The target is an Immunity protein 35 domain-containing protein, or possibly one domain of it.

Target sequence: MSYHLAVWEGPRPVDDNAAQAAFARLRTEYLGGRRRIRASPLIEQYISQLLARWPDLGSDAEDDEDDIPWSDGPLIDNASGPLFYFGVVYSKYEEATEFAVDHARALGLVCFDPQTGRLAP

Starting binder, an 80-residue minibinder: MILFENKNHIITGVRDAVIDGVPYVAVTYFRREDGVWRPKIVYLPLKRFNLEKMAKMPPAERYQYIFRKVRRAELLAEKQ

Predicted complex (target, then binder):
């Protein structure tokens, strides 16, 4: 089990309930089908920022693999079009989610926490 | 019995193995490839595991940790 965040390019939902509804639609449209759509350039840029802080699963030196927060990889495989839905391991979630939320905000991306049903600032 | 499940992987067994005197963790699982679930087994060197950390993990976190070792091995194999 891992902690998940949803990050997407699009209009900011007006509240938590609107964010939940938007996530459900985006997940069905972009992650529910048989084929994955190439991630948007802004989502690719966001993923590059995350990977600059912690390397992708399977890309780094053996000695640091347990310090990587990503629960599955490569991260780009968790993206489709404007939607990026990814997990972090519970042992690392506080630092990783803080970093992920801050960088999503800086890029004007929507960030939503499905575990709490909260739209991130 | 399902020990771990996500979109593309289902782990069904984890056991110790020794091959030519070298200890491994043998993981049996299914991987979804092109919409088809395919049975897999991977042998992961025990030295790649932090056993002290694992002993402190709740079961769900332990299987997530094991999955990451499996996934890393898959990704490295795909690069070769």
């Amino acid at each position: 089990m891992s902690y998940h965040l949803a990050v997407w390019e699009g209009p900011r939902p007006v509240d938590d309930n609107a964010a939940q509804a938007a996530f459900a639609r985006l997940r069905t449209e972009y992650l529910g089908g048989r084929r994955r759509i190439r991630a948007s350039p802004l989502i690719e840029q966001y993923i590059s920022q995350l990977l600059a802080r912690w390397p992708d699963l399977g890309s780094d030196a053996e000695d640091d693999e347990d310090d990587i927060p990503w629960s599955d990889g490569p991260l780009i495989d968790n993206a489709s079009g404007p939607l990026f839905y990814f997990g972090v391991v519970y042992s690392k979630y506080e630092e990783a989610t803080e970093f992920a939320v801050d960088h999503a905000r800086a890029l004007g991306l929507v960030c939503f926490d499905p575990q709490t049903g909260r739209l991130a600032p | 019995m399902i020990l771990f499940e996500n979109k593309n992987h289902i782990i069904t067994g984890v056991r110790d193995a020794v091959i030519d005197g070298v200890p491994y963790v043998a993981v049996t699982y299914f991987r979804r490839e092109d919409g088809v679930w395919r049975p897999k087994i991977v042998y992961l060197p025990l030295k790649r595991f932090n056993l002290e950390k694992m002993a402190k993990m709740p079961p769900a976190e332990r299987y997530q940790y094991i999955f990451r070792k499996v996934r890393r091995a898959e990704l490295l194999a795909e690069k070769q």

The site is mostly loops, running from target L57 to P74, with M1, S2, V89 and Y90 nearby. It is rich in acids: D60, E62, E65, D66 and D72. The binder faces it mainly with its second helix.

All structures and binding effects here are computed, not measured. Each round mutates the working design, the best so far, which changes only when a variant beats it. Mutated residues are the binder's, and the partners they touch are the target's.

## Round 1

N6 hydrogen-bonds to D72, while R68 bonds to the backbone of E65, I68 and W70. How would the binder fare with N to D at position 6 and R to L at position 68?

Result: Likely worse. D6 puts negative charge beside D72, and L68 rests against L57 and S71 without the backbone bonds. Either could hurt.

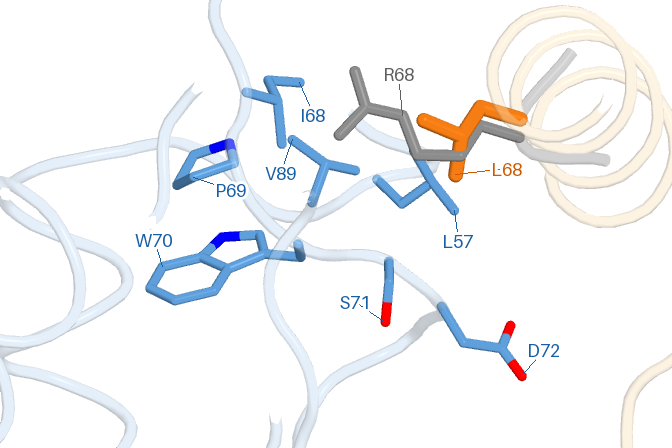
R to L at position 68 near target I68, W70 and S71, with the old side chain gray, the new one orange and the target blue. Here and below, any dashes link polar atoms that lie close in one sampled model; the discussion ignores those that don't recur across predictions.

## Round 2

K53 grazes D66, F67 lies against D72, and R68 holds the backbone. What do K to F at position 53, F to R at 67 and R to M at 68 do to affinity?

Result: Predicted affinity falls sharply, and no reliable pose emerges. Methionine cannot supply arginine's hydrogen bonds, which may contribute.

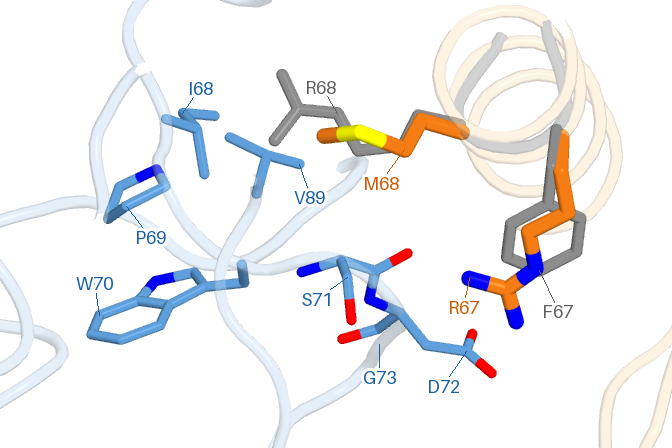
R to M at position 68 and F to R at 67, overlaid on the working design's pose near target W70 and D72.

## Round 3

Q64 touches S71 and bonds to its backbone, and F67 lies against D72. Do Q to L at position 64 and F to Y at 67 reinforce the interaction?

Result: Yes, likely reinforced, and both mutations join the working design. L64 packs against S2 and S71, while Y67 keeps the ring contact and adds a hydrogen bond to D72. These gains seem to outweigh lost bonds, including N6 to D72 and R68 to E65, though neither mutation is tested alone.

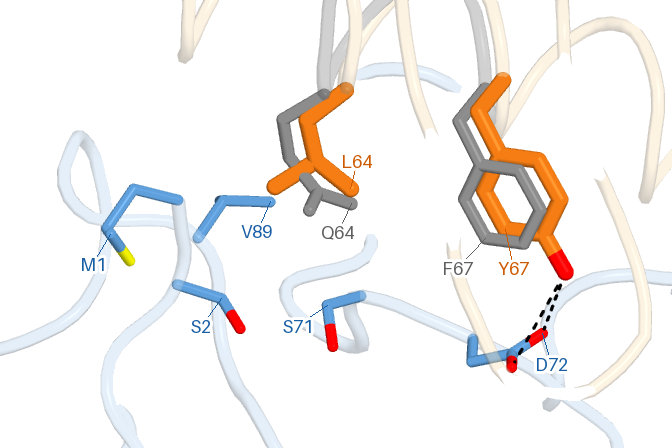
Q to L at position 64 and F to Y at 67, near target S2, S71 and D72.

## Round 4

Y67 bonds to D72, and L75 sits against L57, G58 and P74. How would Y to W at position 67 and L to S at 75 fare?

Result: Likely far worse, with no dependable placement. Tryptophan lacks tyrosine's hydroxyl, and serine is probably too small and polar for the L57 and P74 patch.

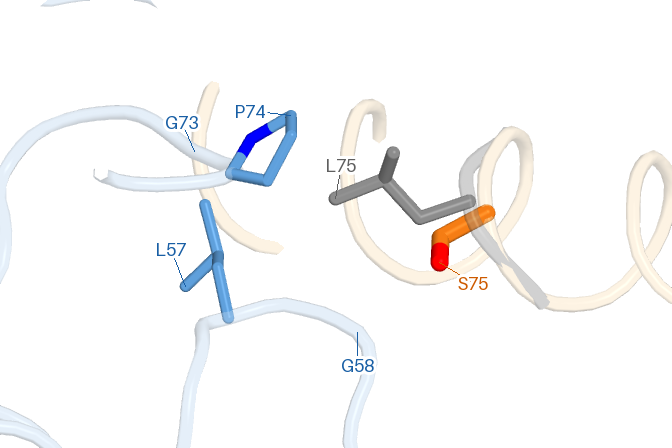
L to S at position 75, overlaid on the working design's pose near target L57 and P74.

## Round 5

E61 touches Y90, R68 bonds to the I68 and W70 backbone, and L76 skims G58 to D60. What do E to F at position 61, R to N at 68 and L to R at 76 do to affinity?

Result: They lower predicted affinity greatly, leaving the pose uncertain. Asparagine may be too short to reach that backbone.

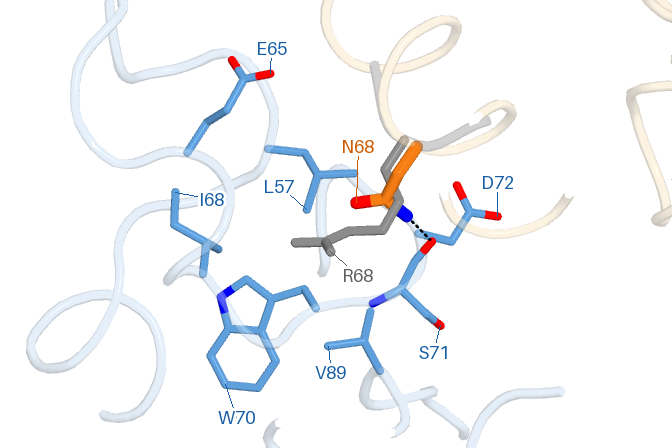
R to N at position 68, near target I68 and W70.

## Round 6

E61 touches Y90, and Y65 hydrogen-bonds to D66. Do E to D at position 61 and Y to H at 65 strengthen the interaction?

Result: No, it is likely much weakened. D61 only brushes M1 and H65 has no lasting contact, perhaps because both are shorter. Binder R48 also loses its salt bridge to E65.

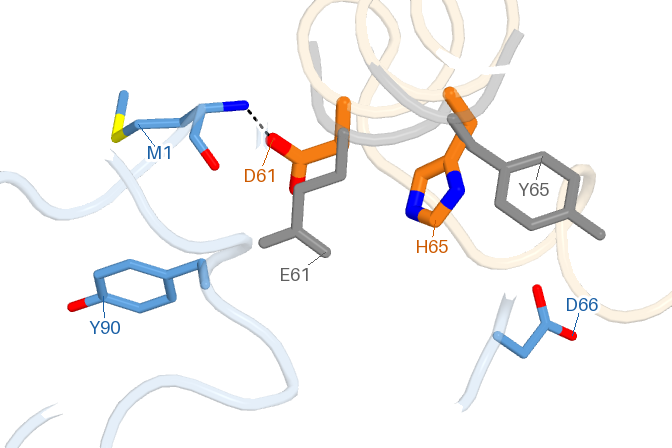
E to D at position 61 and Y to H at 65, near target Y90 and D66.

## Round 7

N50 grazes D66, while R72 forms a salt bridge with E65 and bonds to the S59 backbone. How would N to T at position 50 and R to G at 72 fare?

Result: Likely worse. T50 makes no stable contact and G72 hardly reaches L57 and G58. Glycine removes a charge pair and may loosen the helix.

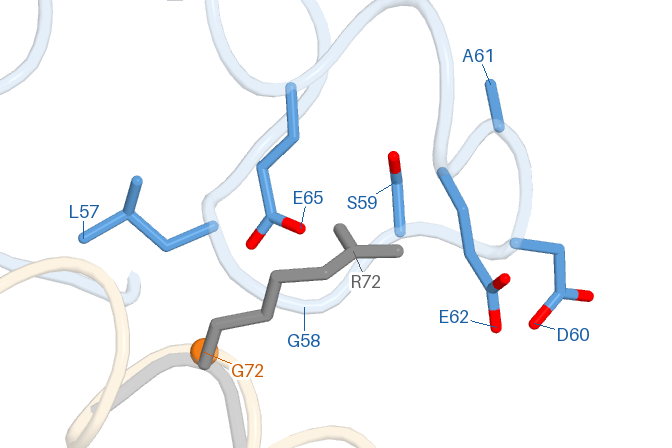
R to G at position 72, near target S59 and E65.

## Round 8

R68 holds the backbone, L75 covers L57 and P74, and L76 skims G58. What do R to Y at position 68, L to K at 75 and L to F at 76 do to affinity?

Result: Predicted affinity drops steeply, without a trustworthy pose. The variant probably sacrifices both backbone bonding and nonpolar packing.

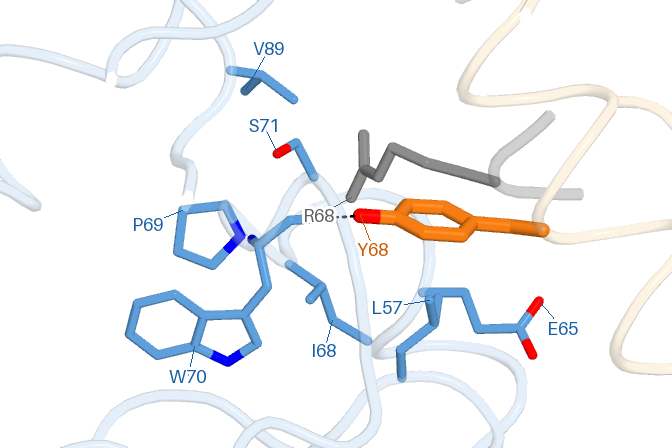
R to Y at position 68, near target I68, W70 and V89.

## Round 9

R48 pairs with E62 and E65, and Y67 bonds to D72. Do R to H at position 48 and Y to K at 67 reinforce the interaction?

Result: No, it is likely badly undermined. K67 gains a salt bridge to D72 and a bond to the S71 backbone, but H48 merely brushes E65. The new pair apparently cannot repay the lost ring and arginine bridges.

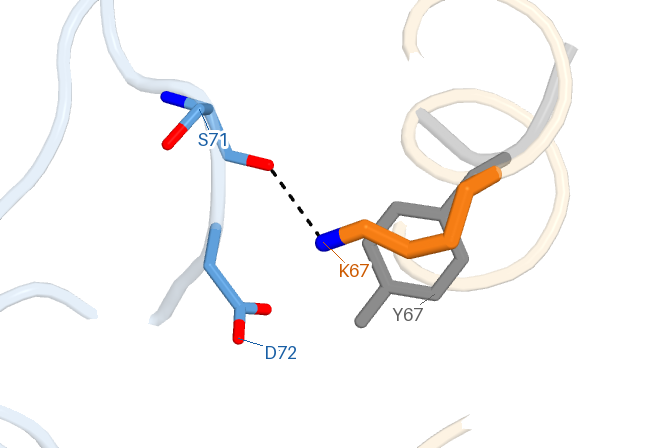
Y to K at position 67, near target S71 and D72.

## Round 10

A60 makes a backbone bond with M1, L76 skims G58, and K79 bonds to the G58 backbone. How would A to Q at position 60, L to K at 76 and K to R at 79 fare?

Result: Likely better, and all three are carried forward. Q60 touches M1, K76 settles against G58, and R79 keeps the backbone bond while adding a salt bridge to D60. Positive side chains plausibly suit this acidic loop. At D66, binder N50 gains a bond as Y65 lets go.

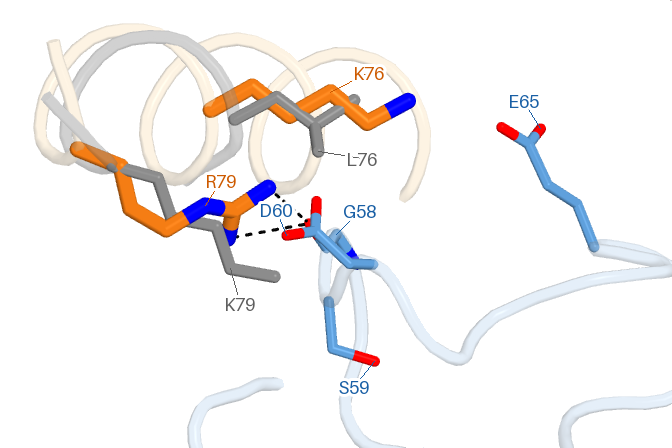
K to R at position 79 and L to K at 76, near target G58 and D60.

## Round 11

Q60 touches M1, and L75 covers L57 and P74. What do Q to E at position 60 and L to E at 75 do to affinity?

Result: Predicted affinity plunges, and the pose is unresolved. Both add negative charge toward an acidic site, and E75 probably suits its nonpolar patch poorly.

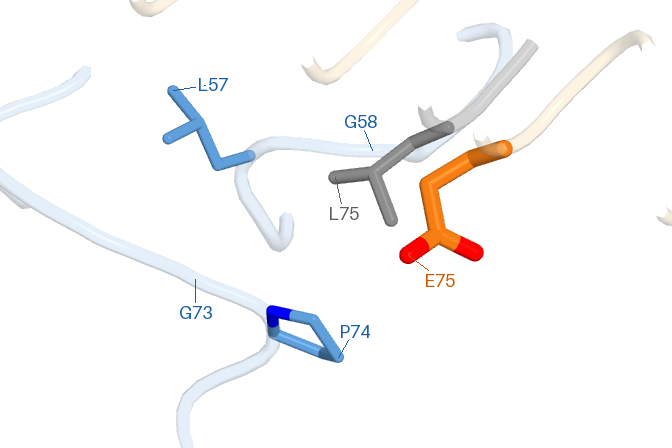
L to E at position 75, near target L57 and P74.

## Round 12

K7 sits near the like-charged R36, and R68 holds the backbone while touching S71 and V89. Do K to S at position 7 and R to K at 68 strengthen the interaction?

Result: No, it is likely far weaker. S7 has no lasting contact, and K68 keeps both backbone bonds but trades V89 for L57. These contacts hardly explain the drop, though arginine's broad, flat tip may matter.

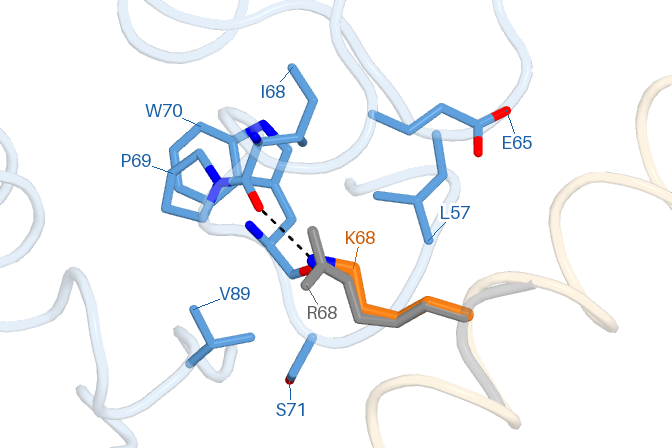
R to K at position 68, near target L57, I68, W70 and V89.

## Round 13

R68 bonds to I68 and W70, and L75 covers L57 and P74. How would R to L at position 68 and L to E at 75 fare?

Result: Likely far worse. L68 touches L57 and S71 without hydrogen bonds, and E75 touches only G58. Both losses probably count.

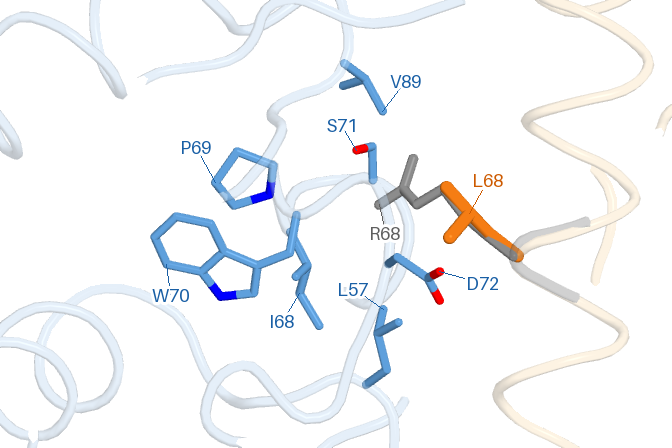
R to L at position 68, near target L57, W70 and S71.

## Round 14

L64 now rests on S71 and V89, and L75 on L57 and P74. What do L to R at position 64 and L to F at 75 do to affinity?

Result: They cut predicted affinity sharply, and no convincing pose appears. Charge may be unwelcome beside V89, or phenylalanine too bulky.

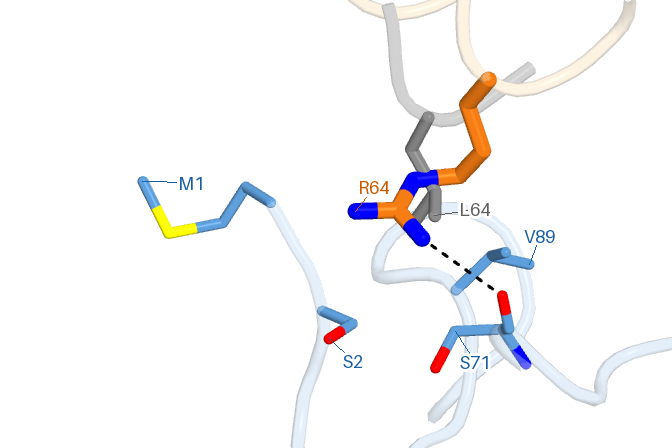
L to R at position 64, near target S71 and V89.

## Round 15

R68 holds the backbone, while R71 pairs with D72 and bonds to the G73 backbone. Does R to L at both positions 68 and 71 reinforce the interaction?

Result: No, it is likely greatly weakened. L68 touches L57 and S71, and L71 touches D72 and G73, but packing seems a poor substitute for the polar bonds.

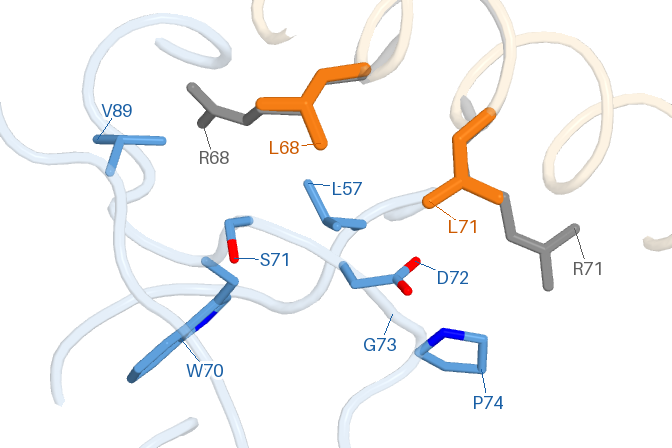
R to L at positions 68 and 71, near target W70, D72 and G73.

## Round 16

D16 and W37 have no stable target contact, and Q60 touches M1. How would D to G at position 16, W to F at 37 and Q to A at 60 fare?

Result: Likely on par, so the working design stays. G16 and F37 remain out of contact, and A60 grazes M1. This suggests that round 10 owed more to positions 76 and 79.

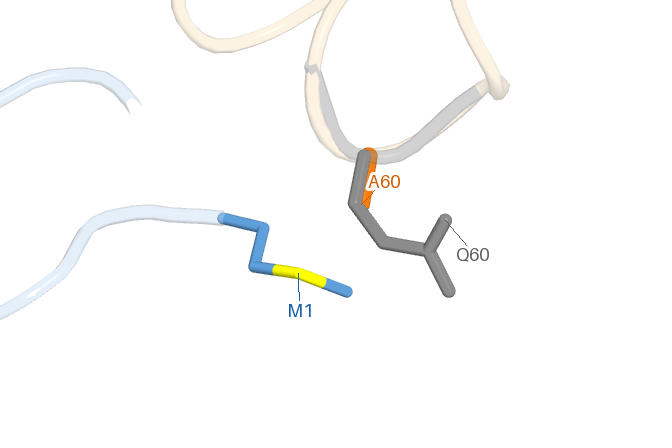
Q to A at position 60, near target M1.

## Round 17

N6, Y67 and R71 all bond to D72. What do N to S at position 6, Y to Q at 67 and R to L at 71 do to affinity?

Result: Predicted affinity falls heavily, with no reliable pose. Changing all three partners probably dismantles the hold on D72.

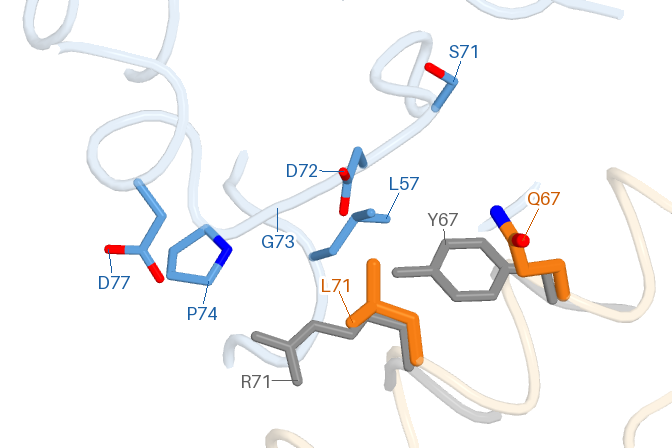
R to L at position 71 and Y to Q at 67, near target D72 and G73.

## Round 18

R71 pairs with D72, K76 touches G58, and R79 pairs with D60. Do R to L at position 71, K to L at 76 and R to L at 79 strengthen the interaction?

Result: No, it is likely much weaker, and its placement is uncertain. Leucines cannot form the salt bridges that these acids seem to reward.

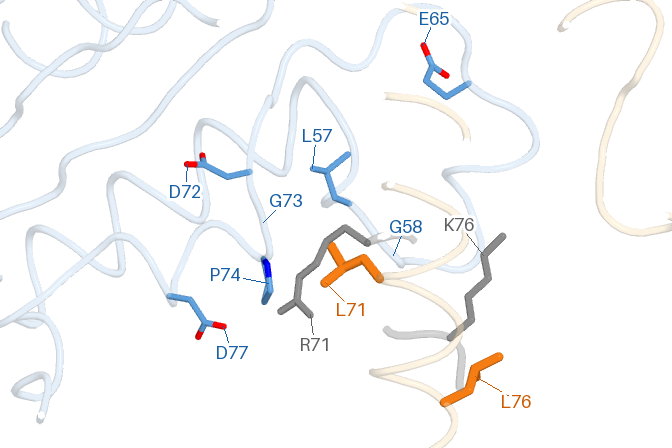
R to L at position 71 and K to L at 76, near target G58 and D72.

## Round 19

E61 now only grazes Y90, R68 holds the backbone, and L75 covers L57 and P74. How would E to R at position 61, R to N at 68 and L to V at 75 fare?

Result: Likely far worse, without a dependable pose. Asparagine and valine may both fall short of their partners.

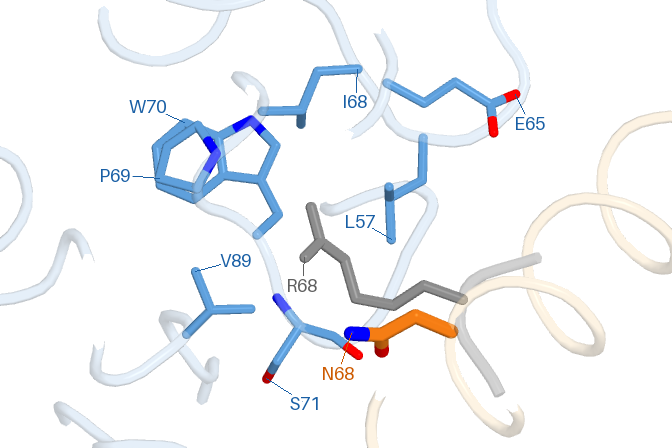
R to N at position 68, near target I68, W70 and S71.

## What the target wants

The best design comes from round 10 and carries Q60, L64, Y67, K76 and R79. It is predicted to bind far better than the start, with a confidently modelled interface.

Final sequence: MILFENKNHIITGVRDAVIDGVPYVAVTYFRREDGVWRPKIVYLPLKRFNLEKMAKMPPQERYLYIYRKVRRAELKAERQ

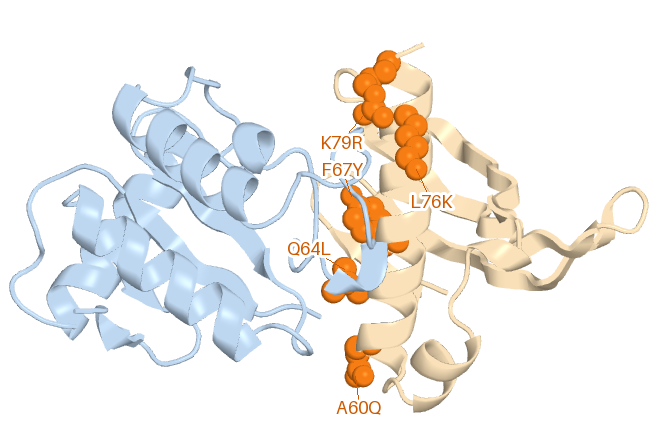
The final complex, target pale blue and binder pale orange, with side chains that differ from the start as orange spheres.

The predictions favor a positively charged second helix that meets the target's acids and loop backbone. On the binder, that means R68 for the backbone of target I68 and W70, R71 for D72, K69 for E65, R72 for E62 and E65, and R79 for D60, with K76 beside G58. They also favor Y67 bonding to target D72, L64 against V89, and L75 against L57 and P74. Position 60 accepts alanine or glutamine.

They disfavor new acids facing the site, leucines in place of the interface arginines, and charge in place of the two packing leucines. Every variant that replaces R68 or L75 is predicted to bind worse, even with lysine at 68. Because mutations always come in groups, the case for any single position remains an inference.